Student: A glutamate on a target helix, right beside an arginine, stands out at this site. It belongs to an Acidobacteriota protein containing the NADH:ubiquinone oxidoreductase 30 kDa subunit domain.

The target sequence is: MVGRDWESEVKAVFGEDNVSRGADGYFWVQIGPQALRESVAALKDRLGLTNLSTIVAEDMREHYLLSYPFLGGIVVTLQVRIDKDKPEVPSLAGTVAGAIVYEREVHDVMGITPVGHPDLRRQVLPDDWPVGVHPLRKDTKLPSGSME

The starting antibody Fv is: VH: EVQLQQSGPELVQPGASVKISCKTSGYTFTDYSMHWVKQSHGKSLEWIGGILPISGYPSYKQSFKDKATLTVDKSSSTAYMELNSLTSEDSAVYYCATPEFHYWGQGTLVTVSA VL: DILLTQSPAILSVSPGERVSFSCRASQSIGLDLHWFQQRINGSPRLLIEYATILASGIPSRFSGSGSGTDFTLTINSVESEDIADYYCQQDVRLPYTFGSGTKLEIK

Computed backbone of the complex, before any changes:
Amino acid sequence: MVGRDWESEVKAVFGEDNVSRGADGYFWVQIGPQALRESVAALKDRLGLTNLSTIVAEDMREHYLLSYPFLGGIVVTLQVRIDKDKPEVPSLAGTVAGAIVYEREVHDVMGITPVGHPDLRRQVLPDDWPVGVHPLRKDTKLPSGSME
Amino acid sequence: EVQLQQSGPELVQPGASVKISCKTSGYTFTDYSMHWVKQSHGKSLEWIGGILPISGYPSYKQSFKDKATLTVDKSSSTAYMELNSLTSEDSAVYYCATPEFHYWGQGTLVTVSA
Amino acid sequence: DILLTQSPAILSVSPGERVSFSCRASQSIGLDLHWFQQRINGSPRLLIEYATILASGIPSRFSGSGSGTDFTLTINSVESEDIADYYCQQDVRLPYTFGSGTKLEIK
Repeated sequence: MVGRDWESEVKAVFGEDNVSRGADGYFWVQIGPQALRESVAALKDRLGLTNLSTIVAEDMREHYLLSYPFLGGIVVTLQVRIDKDKPEVPSLAGTVAGAIVYEREVHDVMGITPVGHPDLRRQVLPDDWPVGVHPLRKDTKLPSGSME
Repeated sequence: EVQLQQSGPELVQPGASVKISCKTSGYTFTDYSMHWVKQSHGKSLEWIGGILPISGYPSYKQSFKDKATLTVDKSSSTAYMELNSLTSEDSAVYYCATPEFHYWGQGTLVTVSA
Repeated sequence: DILLTQSPAILSVSPGERVSFSCRASQSIGLDLHWFQQRINGSPRLLIEYATILASGIPSRFSGSGSGTDFTLTINSVESEDIADYYCQQDVRLPYTFGSGTKLEIK
């Protein structure tokens, strides 16, 4: 019988020209932050991809980049560019298992706010870490004494 | 600067179809999902469905799956909703809106006369 | 589907009074509750997002509180321009749903 054509299905959800496939067979899709929640819903509904393995945050020259790898029969990674002057993204905490923890980590270390997150406690940094100091940002100066 | 401009009011006979347009400006059309909402006279708002403009991939509330068809035209930054087999229960104002309902169109009145 | 129950259906108050609108969700929605104003013949207008965050351009007399299942919109001192219908809305679970609305009248 005909096997599942994952490339065709991913392209049906995200557009023929907006989907790339790496040498490892993983799919990469760039989306706007204001399409994130609906893109995740489409991954679940059409592709059956419900397992978010992590959220990877990177400080790029012109923006922050968030990567959302969804695992299942294939891997589809949603990539979101975040303006540095408005570092916000819609929270997935209510819709995706594990997202609440990953989003707190990203907020702690990069200062990107997951809007609508129920509990933005510090997850990774010590309690005495200065508010507003995000150690993975390229422009961060670490406060004296925080390393001890 | 974000604007959602909807097509004008429609007066139609039962059984007909209508197609409502929502032309957008002031943002990158393919970076935002688009949503459609129904409001019957004197009643609350009801989500019909949404669409990812990058691909035209739609999602629908179950009760609207056989009533509404969502499409987009990326070249004109315009979203469309077609309502088929109209009855008096379809008489309402219909809105398009951006994600999280930050920006709304002005609404399109559809009146289905007996 | 997540049912949003708004109460009361009608609030009638005098200018300058403090007024509160209630919205209750049929199951926990965290902070994913948003408040909208709709004046006569107008489109809905976002007032409060994520239960407590004042939307851009909204007067500071508006505020929101609550989480989980019980949410409140408050107008600290009602003005005549606040005559409108007020709706709550959730976007954590498909289908997205709106409350039945509360009409604010000014005596």

Tutor: That is E38, next to R37. Target residues carry no prefix, H: and L: mark the antibody's heavy and light chains, and numbering is sequential along each. All structures and binding effects here come from prediction, not laboratory testing.

Student: The first step is H:Y57L, in CDR-H2, where tyrosine rests against V13, A42 and R46. Does it bind less or more avidly?

Tutor: Far less avidly, as predicted, with no reliable pose. Leucine may be too short to cover that helical surface.

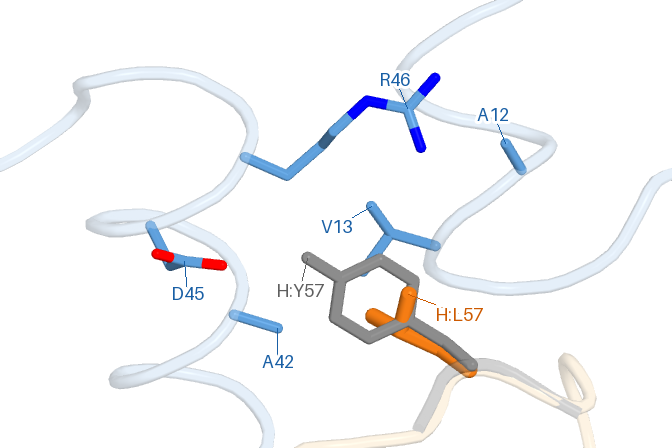
H:Y57L overlaid on the earlier pose near V13, A42 and R46, with the old side chain gray, the new orange and target residues blue. Each close-up shows one of several predicted models, with close polar atoms joined by dashes; some don't hold up in repeat predictions, and the text doesn't count them.

Student: Evaluate H:S33Q with L:L31I. The serine hydrogen-bonds to E38, and the leucine touches P118.

Tutor: The pair probably underperforms the start by far, and its placement is uncertain. Glutamine might crowd E38, but either mutation could be responsible.

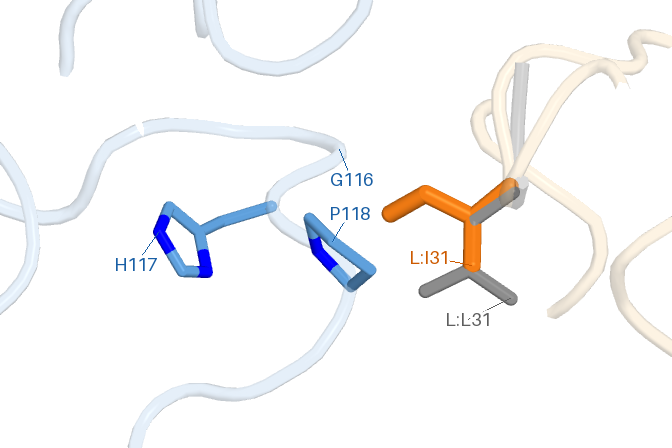
L:L31I overlaid on the earlier pose near G116, H117 and P118.

Student: H:L52 lies against E38. Does H:L52R improve or spoil binding?

Tutor: It is predicted to spoil it badly, leaving no dependable pose. Despite the attractive opposite charge, arginine may be too long and polar for this spot.

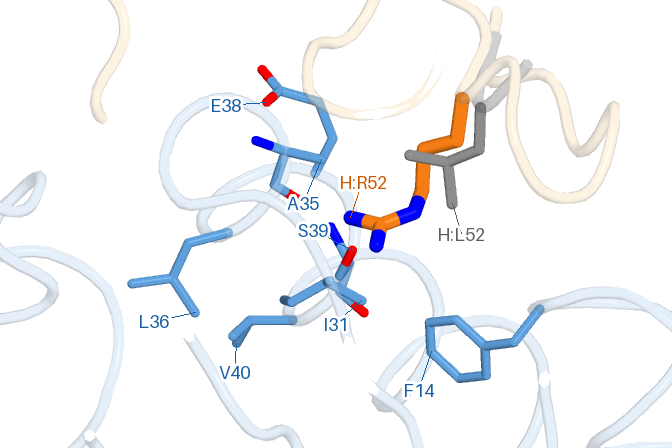
H:L52R overlaid on the earlier pose near F14, E38 and S39.

Student: Predict the consequence of L:G30V with L:V92T. The glycine has no steady contact, and the valine touches G94.

Tutor: Probably stronger engagement, so this becomes the current lead. L:V30 reaches G94 and P118, and L:T92 meets T95, although L:R93 loses its hydrogen bond to the G94 backbone. Added nonpolar packing plausibly helps, but the credit belongs to the pair.

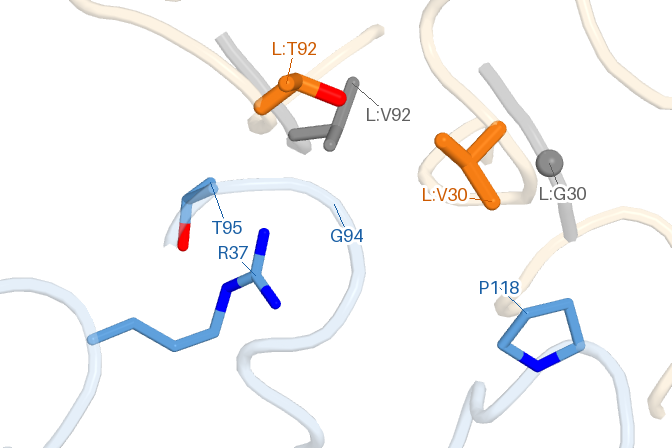
L:G30V and L:V92T with R37, G94, T95 and P118.

Student: Next come H:D31Q and H:S55Q. H:D31 touches G32 and shares a backbone hydrogen bond with A35, while H:S55 bonds to the V13 backbone and touches F14. More or less avid?

Tutor: Much less avid than the current lead, by prediction, with no convincing pose. Glutamine may overshoot a backbone that serine reaches neatly, though H:D31Q could also contribute.

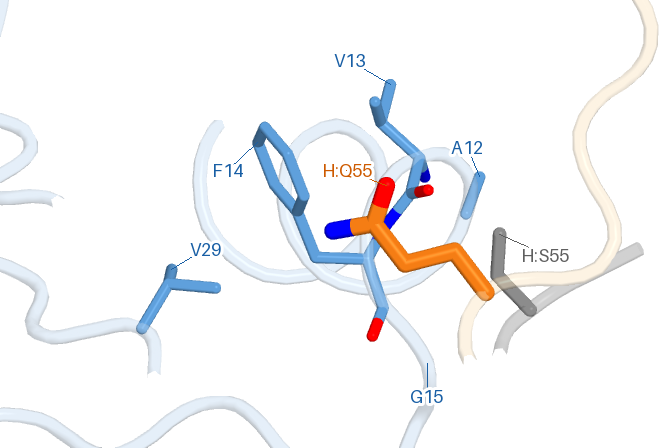
H:S55Q overlaid on the earlier pose near V13, F14 and G15.

Student: How does H:S55F with L:R93W compare? That replaces the same serine and an arginine near the like-charged K44.

Tutor: It probably falls far short, and no pose is trustworthy. Any relief of repulsion may be outweighed by two bulky rings and the loss of serine's hydroxyl.

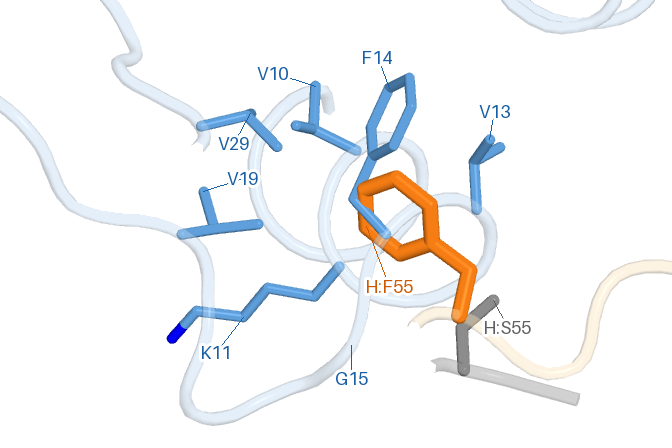
H:S55F overlaid on the earlier pose near V13, F14 and G15.

Student: H:S33A removes the hydroxyl that bonds to E38 from CDR-H1. Does that help or harm?

Tutor: It tends to improve predicted binding and joins the current lead. Alanine still touches E38 and gains a backbone hydrogen bond with Q34. H:P99 now contacts E38, while L:Y96 loses its bond to it. Snug packing may matter more here than extra hydrogen bonds to the glutamate.

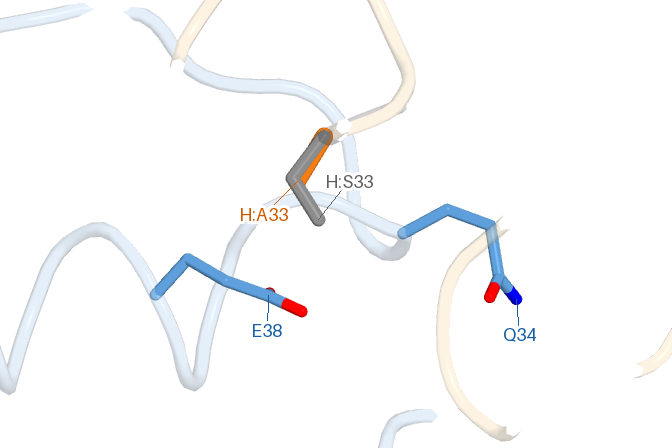
H:S33A with Q34 and E38.

Student: What follows from H:Y57N with L:D32F? The tyrosine covers V13, A42 and R46, and the aspartate forms a salt bridge with R37.

Tutor: Probably far weaker engagement, without a credible pose. Giving up both an aromatic surface and a charge partner could explain it, though their shares are unknown.

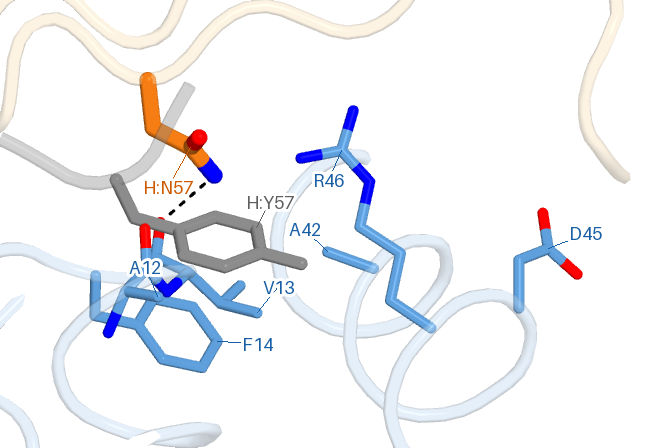
H:Y57N with V13, A42 and R46.

Student: Take H:S55W with H:Y57L, replacing the serine at V13 and F14 and the tyrosine at V13, A42 and R46. Is that more avid or less?

Tutor: Far less, the prediction says, and the pose is unresolved. Tryptophan may not fit where serine did, and leucine offers less surface than tyrosine.

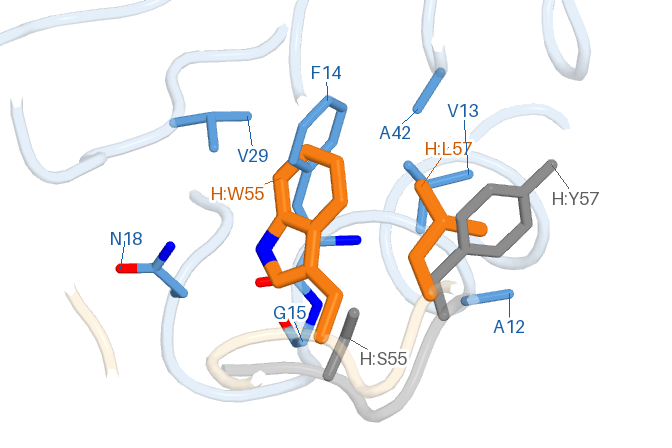
H:S55W and H:Y57L overlaid on the earlier pose near V13, F14 and A42.

Student: Evaluate H:Y57L alone in the current lead, where tyrosine still meets those same residues.

Tutor: It probably underperforms, though less severely than in the starting design. Leucine keeps V13 and R46 but loses A42, while H:P58 gains a backbone hydrogen bond to R46. The accumulated mutations may cushion the loss. The comparison also suggests that H:S55W added damage in the previous step.

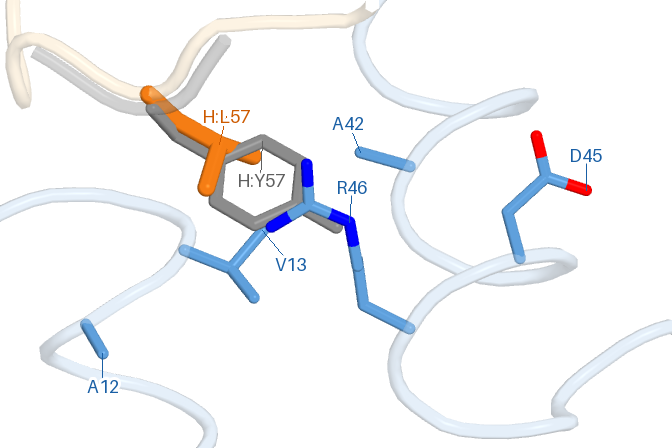
H:Y57L with V13, A42 and R46.

Student: Does H:Y57D, at that same V13, A42 and R46 patch, improve or spoil things?

Tutor: It is expected to spoil binding severely, with no settled pose. Aspartate could attract R46, but it probably cannot replace a broad ring against valine and alanine.

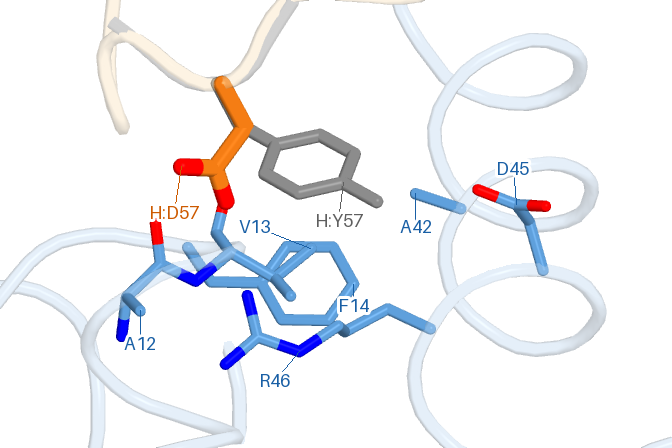
H:Y57D overlaid on the earlier pose near V13, A42 and R46.

Student: Predict the effect of H:P53A in CDR-H2 with H:H102E in CDR-H3. Neither original residue steadily touches the target.

Tutor: Probably stronger engagement, and both enter the current lead. Neither new residue makes steady contact either. H:L52 gains F14 and H:D31 regains its backbone bond with A35, while H:A33 loses its bond with Q34. The loops may settle differently, but the contacts do not clearly explain the gain.

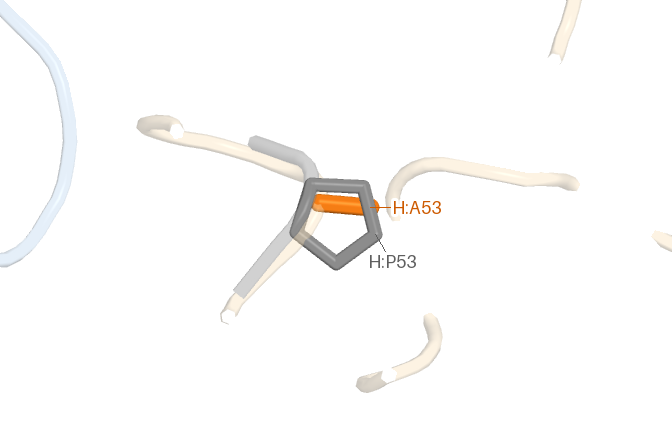
H:P53A, with no target residue close enough to draw.

Student: Consider H:D31N, at G32 and A35, with H:S55F, at V13 and F14. Is binding more or less avid?

Tutor: Much less avid in the model, with no firm placement. Asparagine is a modest change, so I suspect phenylalanine's bulk, but this step cannot separate them.

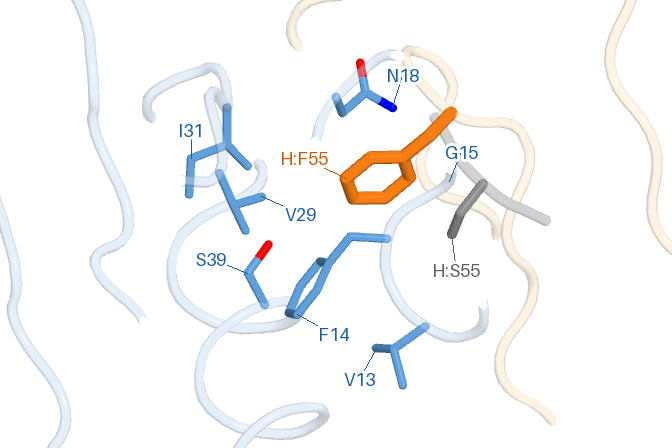
H:S55F with V13, F14, G15 and N18.

Student: Evaluate the reversions H:A33S and L:V30G. Alanine touches E38, and valine touches G94 and P118.

Tutor: They probably underperform the current lead. Serine and L:Y96 bond to E38 again, but glycine makes no steady contact, H:P99 leaves E38, and H:E100 loses a salt bridge with R37. The restored hydrogen bonds apparently do not repay those losses.

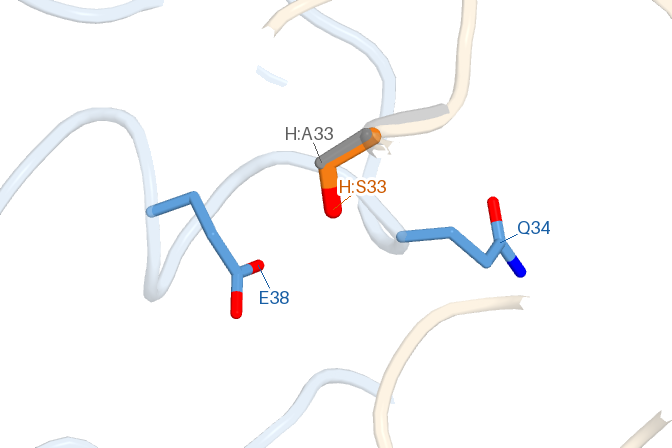
H:A33S with Q34 and E38.

Student: Does H:D31Y with H:S55P improve or spoil binding? The aspartate sits at G32 and A35, and the serine bonds to the V13 backbone.

Tutor: The pair is predicted to spoil it greatly, and no pose is reliable. Proline lacks the hydroxyl and constrains the loop, while tyrosine adds bulk, so either might disturb the fit.

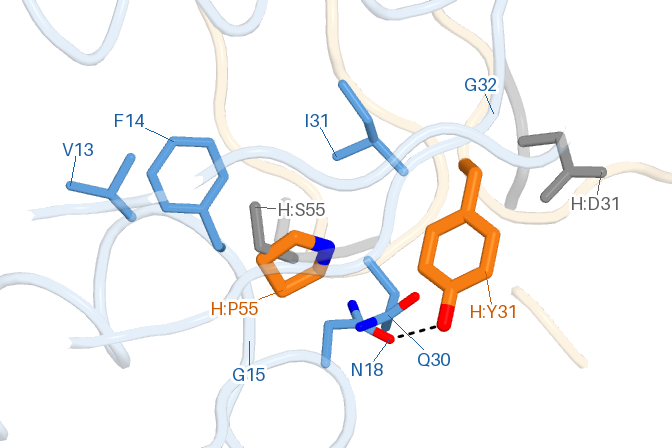
H:D31Y and H:S55P with V13, F14 and G32.

Student: Which design comes out best overall?

Tutor: The one carrying H:S33A, H:P53A, H:H102E, L:G30V and L:V92T. It is predicted to bind far better than the start, with a confidently modelled interface.

Its sequence is: VH: EVQLQQSGPELVQPGASVKISCKTSGYTFTDYAMHWVKQSHGKSLEWIGGILAISGYPSYKQSFKDKATLTVDKSSSTAYMELNSLTSEDSAVYYCATPEFEYWGQGTLVTVSA VL: DILLTQSPAILSVSPGERVSFSCRASQSIVLDLHWFQQRINGSPRLLIEYATILASGIPSRFSGSGSGTDFTLTINSVESEDIADYYCQQDTRLPYTFGSGTKLEIK

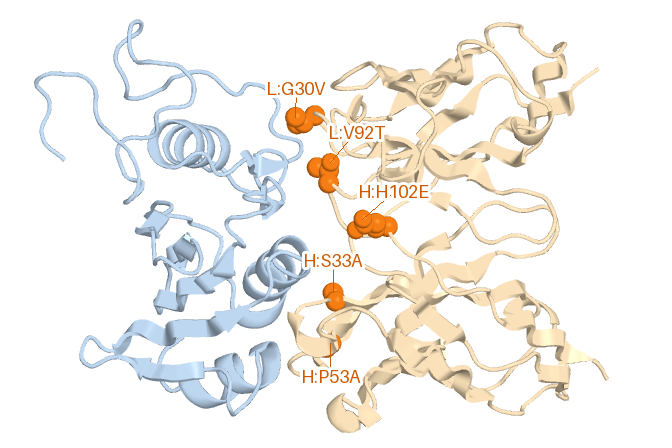
The final complex, with the target pale blue, the binder pale orange and side chains that differ from the start as orange spheres.

Student: So what does this target want from a binder?

Tutor: The predictions favor acidic partners for R37, supplied by L:D32, L:D91 and H:E100. Around E38 they favor a hydrogen bond from H:H35 and compact packing from H:A33, H:L52 and H:P99. The V13, A42 and R46 patch prefers the aromatic H:Y57, while L:V30 and L:L31 offer nonpolar contact at P118, with L:Y50 against V115 and G116.

They also favor keeping the small H:S55 hydroxyl beside the V13 backbone, and H:D31 by G32 and A35, although neither is mutated alone. The changes to avoid are arginine at H:52, smaller replacements for H:Y57 and, more tentatively, bulky residues or proline at H:55.